User: What surface of the target does the binder cover?

Reply: It covers a patch of strands, neighbouring loops and a helix on [ribosomal protein bS18]-alanine N-acetyltransferase from an unclassified Spirochaetota bacterium. The structures and binding effects described here may be plausible, but they are computed, not measured.

User: The target sequence, possibly one domain, is: MSKNSSTMSPVIRKATADDLESICRIEQEGQGRWSRIQFADELKLNFSRVYVIEDGGAVIGFAVAWIVADEIQLNNIGIKKEFRRRGLGTLIMNKIIMHPDDAGPRKKIYLEVSAQNKPAILFYRNNGFIEMGRRKNYYDSIDAILMERELRT

The starting minibinder is: MNEEEAGKVMFRIFRLANPNEQRELAKIINSGLPTEETVERLEELREEVKERDPEDAKEIDELFDELIELVRE

In silico complex, binder last:
């Protein structure tokens, strides 16, 4: 038996429609930019992967990515507030990168992030992403930063 | 339609599109609509992207032409 009652045993799995309520609650704890309808639409897209992190049967994190050929676009990632800063964001990102159904290795992962979202930018930098460009005043006078990470072949 | 090749073209369009346009493109491709209606919606989106970003109009047209070709085959 575990000697540490705070030890997590997270399992990452594909989301289903039953997870939408939990995903939306986690999204609202963060930037709150995505609606339930947007998440539901992702479940219908053939190249979209929606993953959740479960611990003890509870959904504590999620990620949404578009995966085509050797490229990935990370569209959203959220970790339940009390579980942050425990490496879970990195864990689910690595699951997306090493998707078991993939025909071959991925070469690049891209994302766009609001220039105002400093915690996310720091998180991505700590995960090997670099800034590749900036889209000025794209959404209500807020810049979007394009970030990229090259992946080992 | 070759979904893998369509996705590659879509990712190139994404570099010219804003997030709302990216999402609309993804919805159109995965809509299950008849080919003719899908092409019609892609043409509408092409013009919207060009209106917002006229400096890239030539590249936008090239990519949408390629995507439409894939949708028809």
């Amino acid at each position: 038996m575990s000697k540490n009652s705070s030890t997590m045993s997270p399992v990452i799995r594909k989301a289903t429609a039953d997870d939408l309520e939990s995903i939306c609650r986690i999204e609202q704890e963060g930037q709150g930019r995505w609606s339930r309808i947007q998440f539901a639409d992702e479940l219908k897209l053939n190249f979209s992967r929606v993953y959740v992190i479960e611990d003890g049967g509870a959904v504590i994190g999620f990620a949404v990515a578009w995966i085509v050929a050797d490229e990935i676009q990370l569209n959203n990632i959220g970790i339940k507030k009390e579980f942050r800063r425990r490496g879970l964001g990195t864990l689910i990102m690595n699951k997306i990168i090493m998707h078991p159904d993939d025909a071959g290795p991925r070469k690049k992962i891209y994302l766009e992030v609001s220039a105002q979202n400093k915690p996310a930018i720091l998180f991505y930098r700590n995960n090997g992403f670099i800034e590749m460009g900036r889209r000025k005043n794209y959404y209500d006078s807020i810049d979007a930063i394009l970030m990229e990470r090259e992946l080992r072949t | 339609m070759n979904e893998e090749e369509a996705g590659k073209v879509m990712f190139r369009i994404f570099r010219l599109a804003n997030p709302n346009e990216q999402r609309e493109l993804a919805k159109i491709i995965n809509s299950g609509l008849p080919t003719e209606e899908t092409v019609e919606r892609l043409e509408e989106l092409r013009e919207e992207v060009k209106e917002r970003d006229p400096e890239d109009a030539k590249e936008i047209d090239e990519l949408f032409d390629e995507l439409i070709e894939l949708v028809r085959e």

What does L16F/Q22L do to the binder?

Reply: It underperforms in silico and yields no reliable pose. In the starting binder, L16 grazes target R135, while Q22, in the second helix, rests on target W66 and hydrogen-bonds to Q73. Leucine cannot make that bond, a possible cause, though the two mutations are not separated.

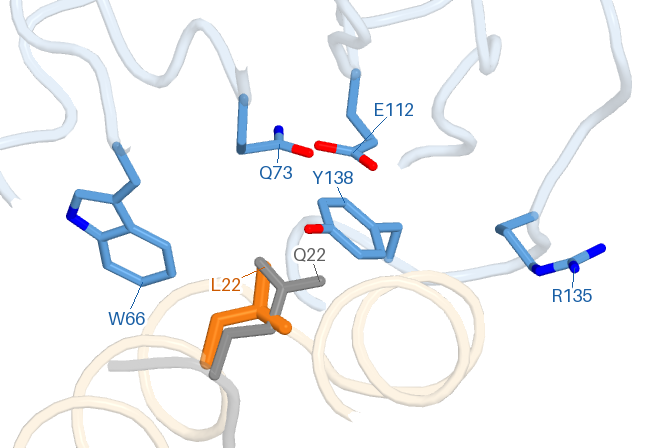
Q22L near target W66, Q73 and E112, with the old side chain gray, the new one orange and target residues blue. Each close-up shows one of several predicted models, with close polar atoms joined by dashes; the text follows the consensus of the predictions, so the two can differ.

User: What about F11L, in the first helix?

Reply: Predicted affinity is about the same. F11 lies against target V68, E71, I72 and Q73. The smaller leucine keeps V68 and E71, so the ring seems dispensable in this design.

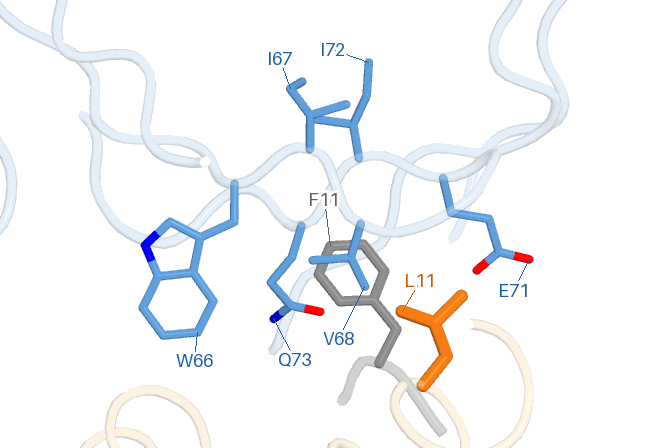
F11L with target V68, E71, I72 and Q73.

User: And L16I?

Reply: It is expected to neither help nor hurt. Isoleucine replaces the glancing contact with a backbone hydrogen bond to target R135, which needs no particular side chain.

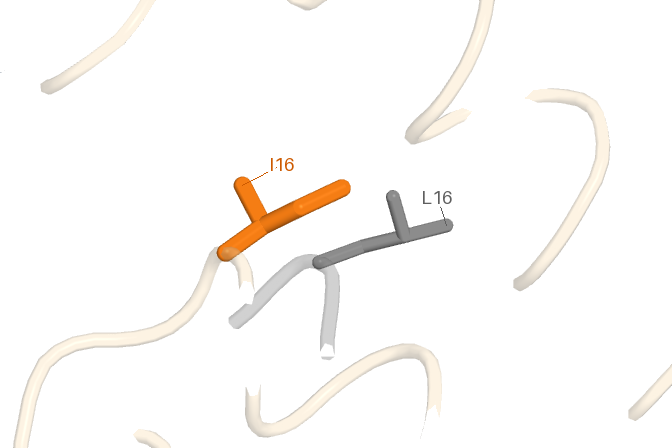
L16I, with no target residue close enough to draw.

User: How does F14N/R23Y/A26G fare?

Reply: This mutant is expected to be a weaker binder, and its placement is uncertain. Originally, F14 contacts target W66, R23 forms a salt bridge with target E42, and A26 nestles against target F47 and W66. Glycine removes a methyl group and can destabilize a helix, but any of the three mutations could contribute.

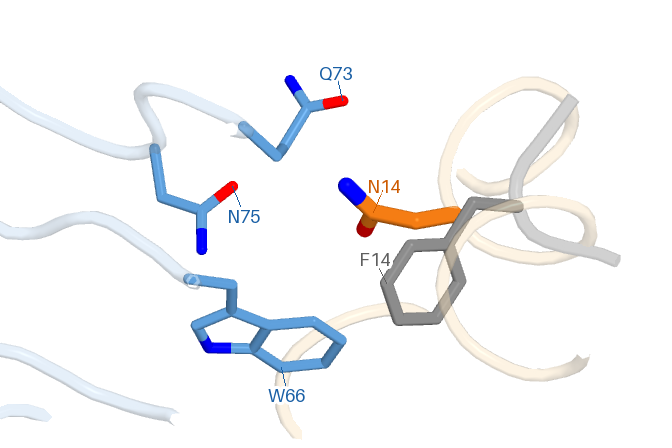
F14N with target W66, Q73 and N75.

User: What happens with E4L?

Reply: Predicted affinity holds steady. Leucine touches target A69 just as glutamate does. Binder R15 gains a salt bridge to target E71, without an evident benefit.

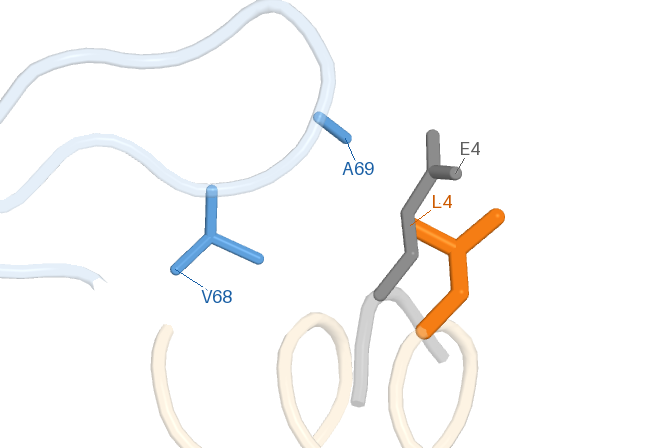
E4L with target V68 and A69.

User: And next door, E3D?

Reply: It performs comparably in silico. The charge is preserved, and neither side chain keeps in contact with the target.

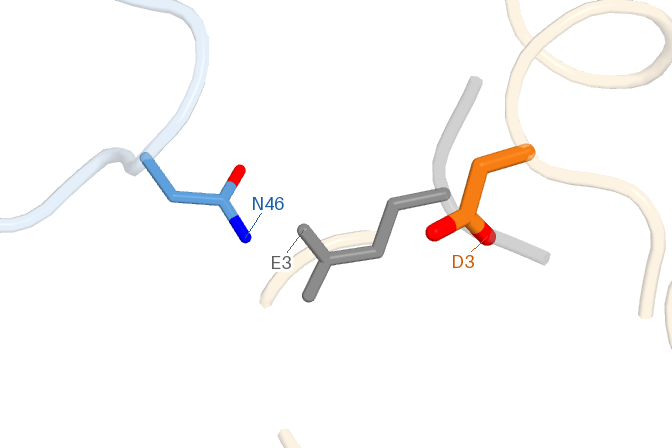
E3D with target N46.

User: Does R52Q, in the third helix, matter?

Reply: Binding is predicted to stay much the same. Neither residue engages the target consistently, which may explain why the charge can go.

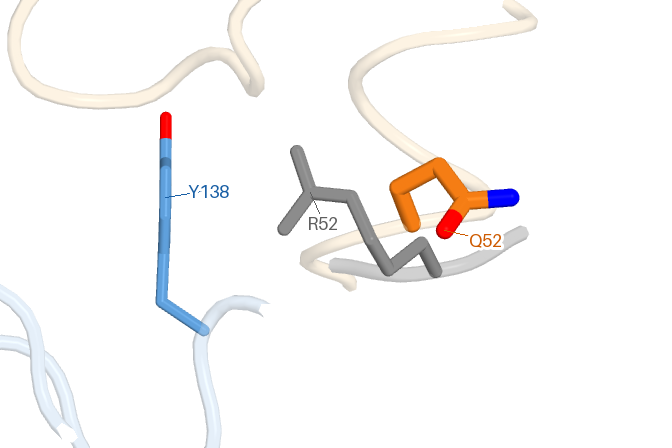
R52Q with target Y138.

User: What about E3Y/F14M/L16I?

Reply: No real change in affinity is predicted. Y3 only brushes target V68, and I16 again makes the backbone bond to R135. M14 loses F14's backbone bond to R135 but still lies on W66, so methionine appears an adequate substitute.

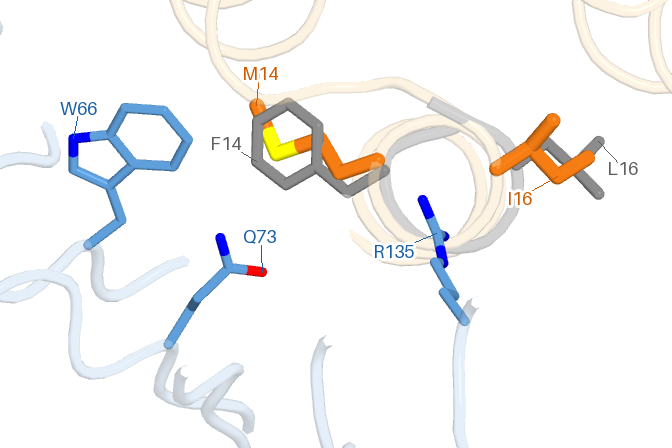
F14M and L16I with target W66, Q73 and R135.

User: And F11S/A17T/P19L?

Reply: It matches the starting design in silico. S11 trades the ring's packing for a hydrogen bond to target E71, and T17 keeps the loop's backbone bond to R135. Unlike proline, L19 engages the target, touching W34 and bonding through its backbone to Y138, while binder A26 loses W66. Gains and losses may cancel.

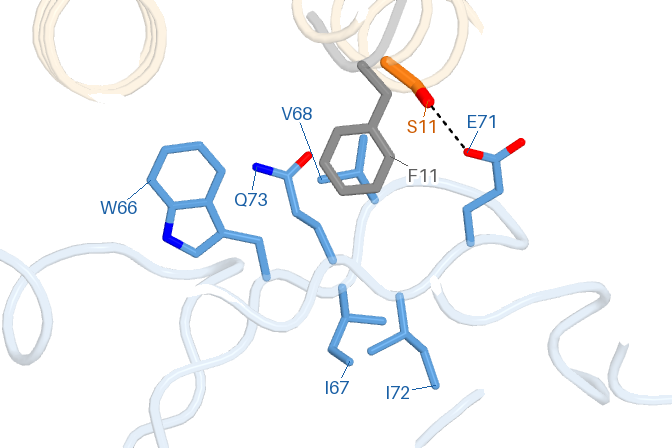
F11S with target V68, E71, I72 and Q73.

User: What does L16W/N18F do?

Reply: Predicted affinity barely moves. W16, like leucine, only skims target R135, but F18 settles against Y138, which asparagine merely grazes. Binder D53 gains a salt bridge to R135, perhaps offset by R15 leaving target Y110 and Q22 losing its bond to Q73.

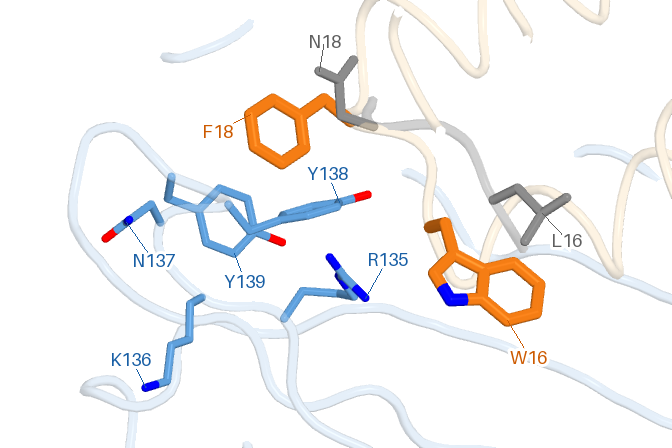
N18F and L16W with target R135, Y138 and Y139.

User: What if the charge is reversed with E4R?

Reply: It is expected to bind about equally well. Target A69 remains the contact, and the salt bridge from binder R15 to target E71 appears again. Position 4 seems indifferent to charge.

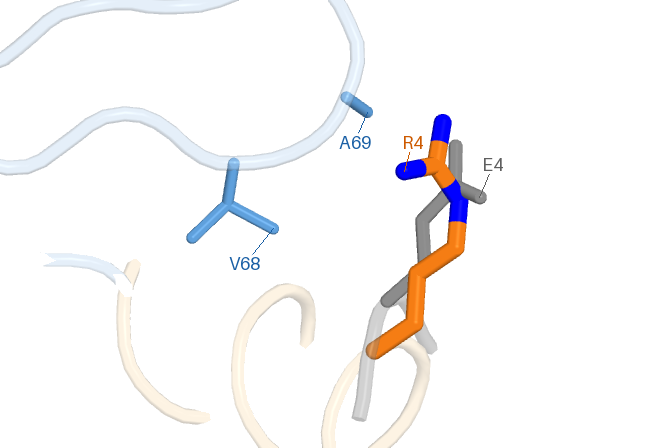
E4R with target V68 and A69.

User: And N30Q, in the second helix?

Reply: The predicted effect is negligible, so the starting design remains the current lead. The longer amide exchanges a hydrogen bond to target N46 for packing against L45, apparently an even trade.

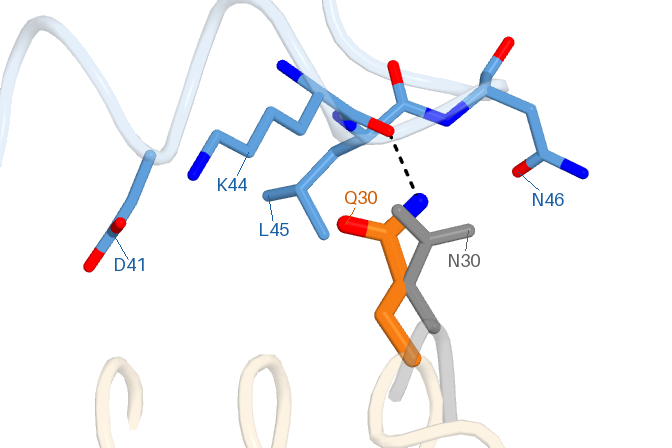
N30Q with target K44, L45 and N46.

User: How about R15A/K27Y?

Reply: The pair is predicted to weaken binding, and no dependable pose emerges. R15 lies along target Y110 and bonds through its backbone to R135, whereas K27 has no lasting contact. Losing arginine's long side chain is the likelier cause, though neither mutation is tested alone.

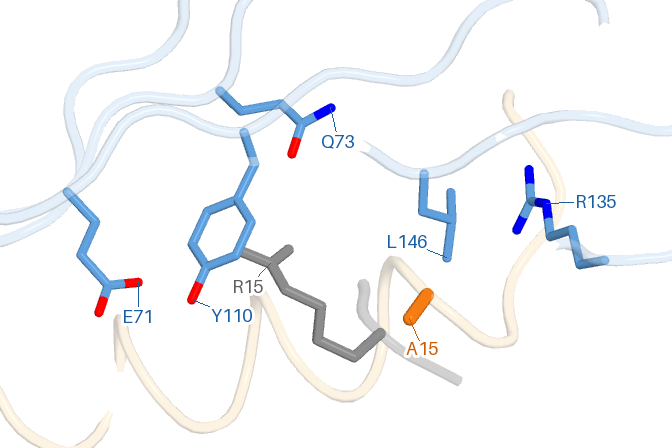
R15A with target E71, Y110 and R135.

User: What about P19A/N20K?

Reply: This mutant outperforms the starting design in silico and becomes the current lead. Neither original residue holds onto the target. A19 now rests against target Y138, while K20 stays uninvolved. Replacing proline frees a backbone NH and may let the start of the second helix fit better, but K20 could contribute indirectly.

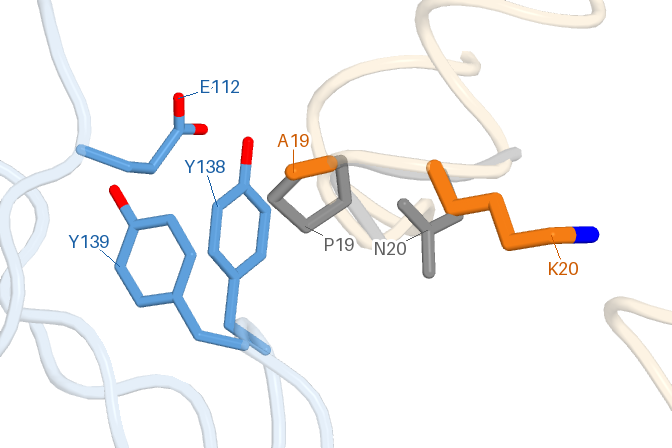
P19A and N20K with target E112, Y138 and Y139.

User: On that lead, what does G7Y/R23Y/N30D do?

Reply: Predicted affinity increases, and all three mutations carry forward. G7 hardly reaches target V68, whereas Y7 covers both V68 and F47. Y23 keeps arginine's contact with target Q38 and adds packing and a hydrogen bond to D41. D30 gives up asparagine's bond to the K44 backbone, bonds to the N46 backbone, and lies against target L45, N46 and F47.

Elsewhere, binder A19 gains a backbone-to-backbone bond with target Y138, and K8 loses A69. Broader packing plausibly helps, but no single mutation can be credited.

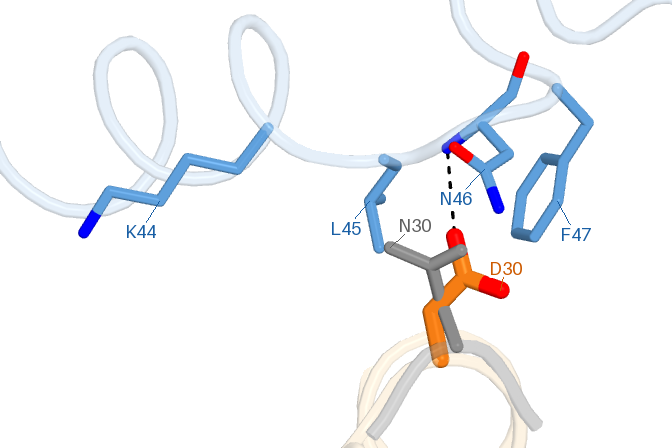
N30D with target K44, L45, N46 and F47.

User: And R15Q/A26I/K27R?

Reply: It is expected to be a far weaker binder than the current lead, with no trustworthy pose. Glutamine cannot reproduce R15's salt bridge to target E71, and isoleucine may crowd target F47 and W66 where A26 fits. K27 only grazes target D41, making its conservative replacement a less obvious suspect.

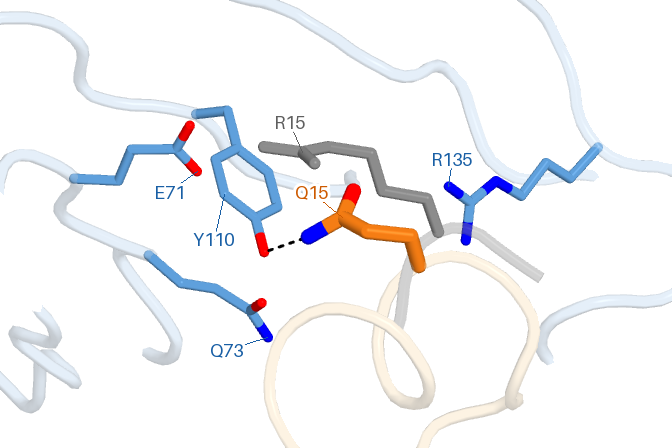
R15Q with target E71, Y110 and R135.

User: What does F11Y do?

Reply: Predicted affinity decreases sharply. In the current lead, F11 contacts target W66, V68, E71, Q73 and Y110, but tyrosine retains only V68 and E71. Binder A19 also loses its bond to target Y138 and its contact with Y139, and Q22 slips off Y138. Since smaller residues are tolerated in the starting design, the added hydroxyl may be short of room and shift the binder.

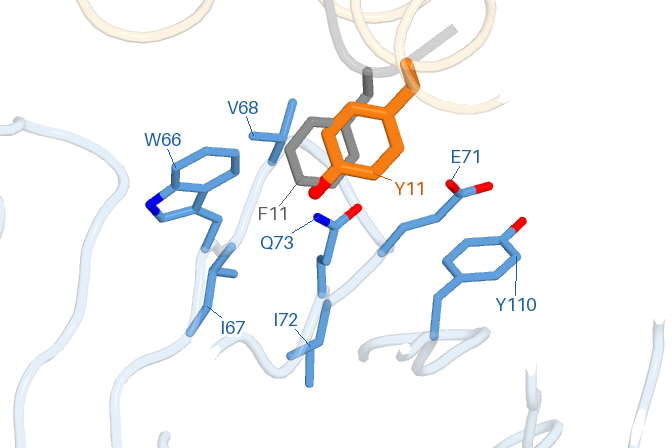
F11Y with target W66, V68, E71, Q73 and Y110.

User: And F14N by itself?

Reply: It is predicted to strengthen binding and becomes the current lead. Asparagine gives up phenylalanine's packing on target W66 and backbone bond to R135, and hydrogen-bonds to Q73 instead. Binder L16 picks up a backbone bond to R135, while Q22 stops packing against W66 and Y138. A small amide may suit polar Q73 well.

Both F14N and R23Y belong to the earlier unfavourable triple, which casts suspicion on A26G, although the surrounding sequence also differs.

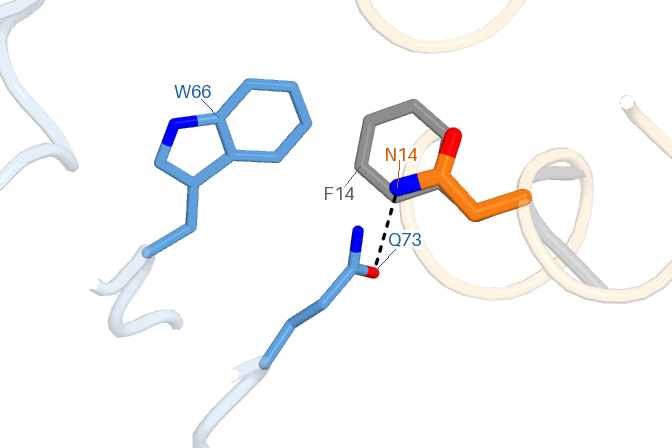
F14N with target W66 and Q73.

User: Which design is best overall?

Reply: The one carrying G7Y/F14N/P19A/N20K/R23Y/N30D, which far outperforms the start in silico and has a confidently modelled interface.

Its sequence is: MNEEEAYKVMFRINRLANAKEQYELAKIIDSGLPTEETVERLEELREEVKERDPEDAKEIDELFDELIELVRE

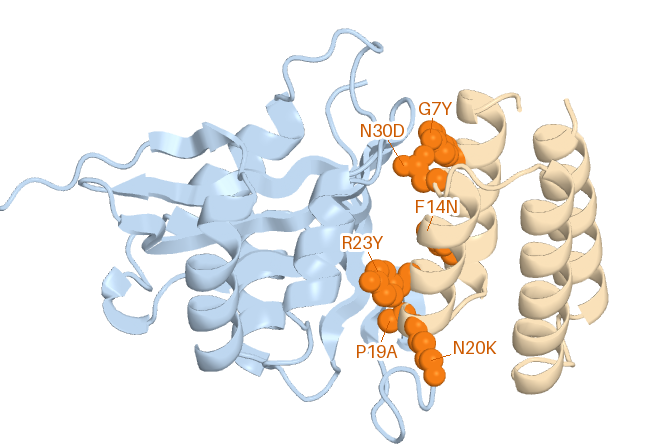
The final complex, with the target pale blue, the binder pale orange and side chains that differ from the start as orange spheres.

User: So what does this target want from a binder?

Reply: The predictions favor hydrophobic packing over target F47, W66 and V68, supplied by binder Y7, M10, F11 and a small A26. Polar partners surround this patch. Binder R12 and R15 pair with target E71, and R15 also with E148. The amides of binder N14 and Q22 bond to target Q73, with Q22 also reaching E112 and Y138.

Backbone bonds tie binder positions 15 to 17 to target R135, and A19 to target Y138. Along the second helix, binder Y23 suits target Q38 and D41, and D30 fits the loop from L45 to F47. Binder positions 3, 4 and 52 tolerate the changes tried.

The clearest thing to avoid is tyrosine at binder position 11. The predictions also argue against replacing R15, Q22 or A26, though that evidence comes only from combined mutations, and both R15 mutants also change K27.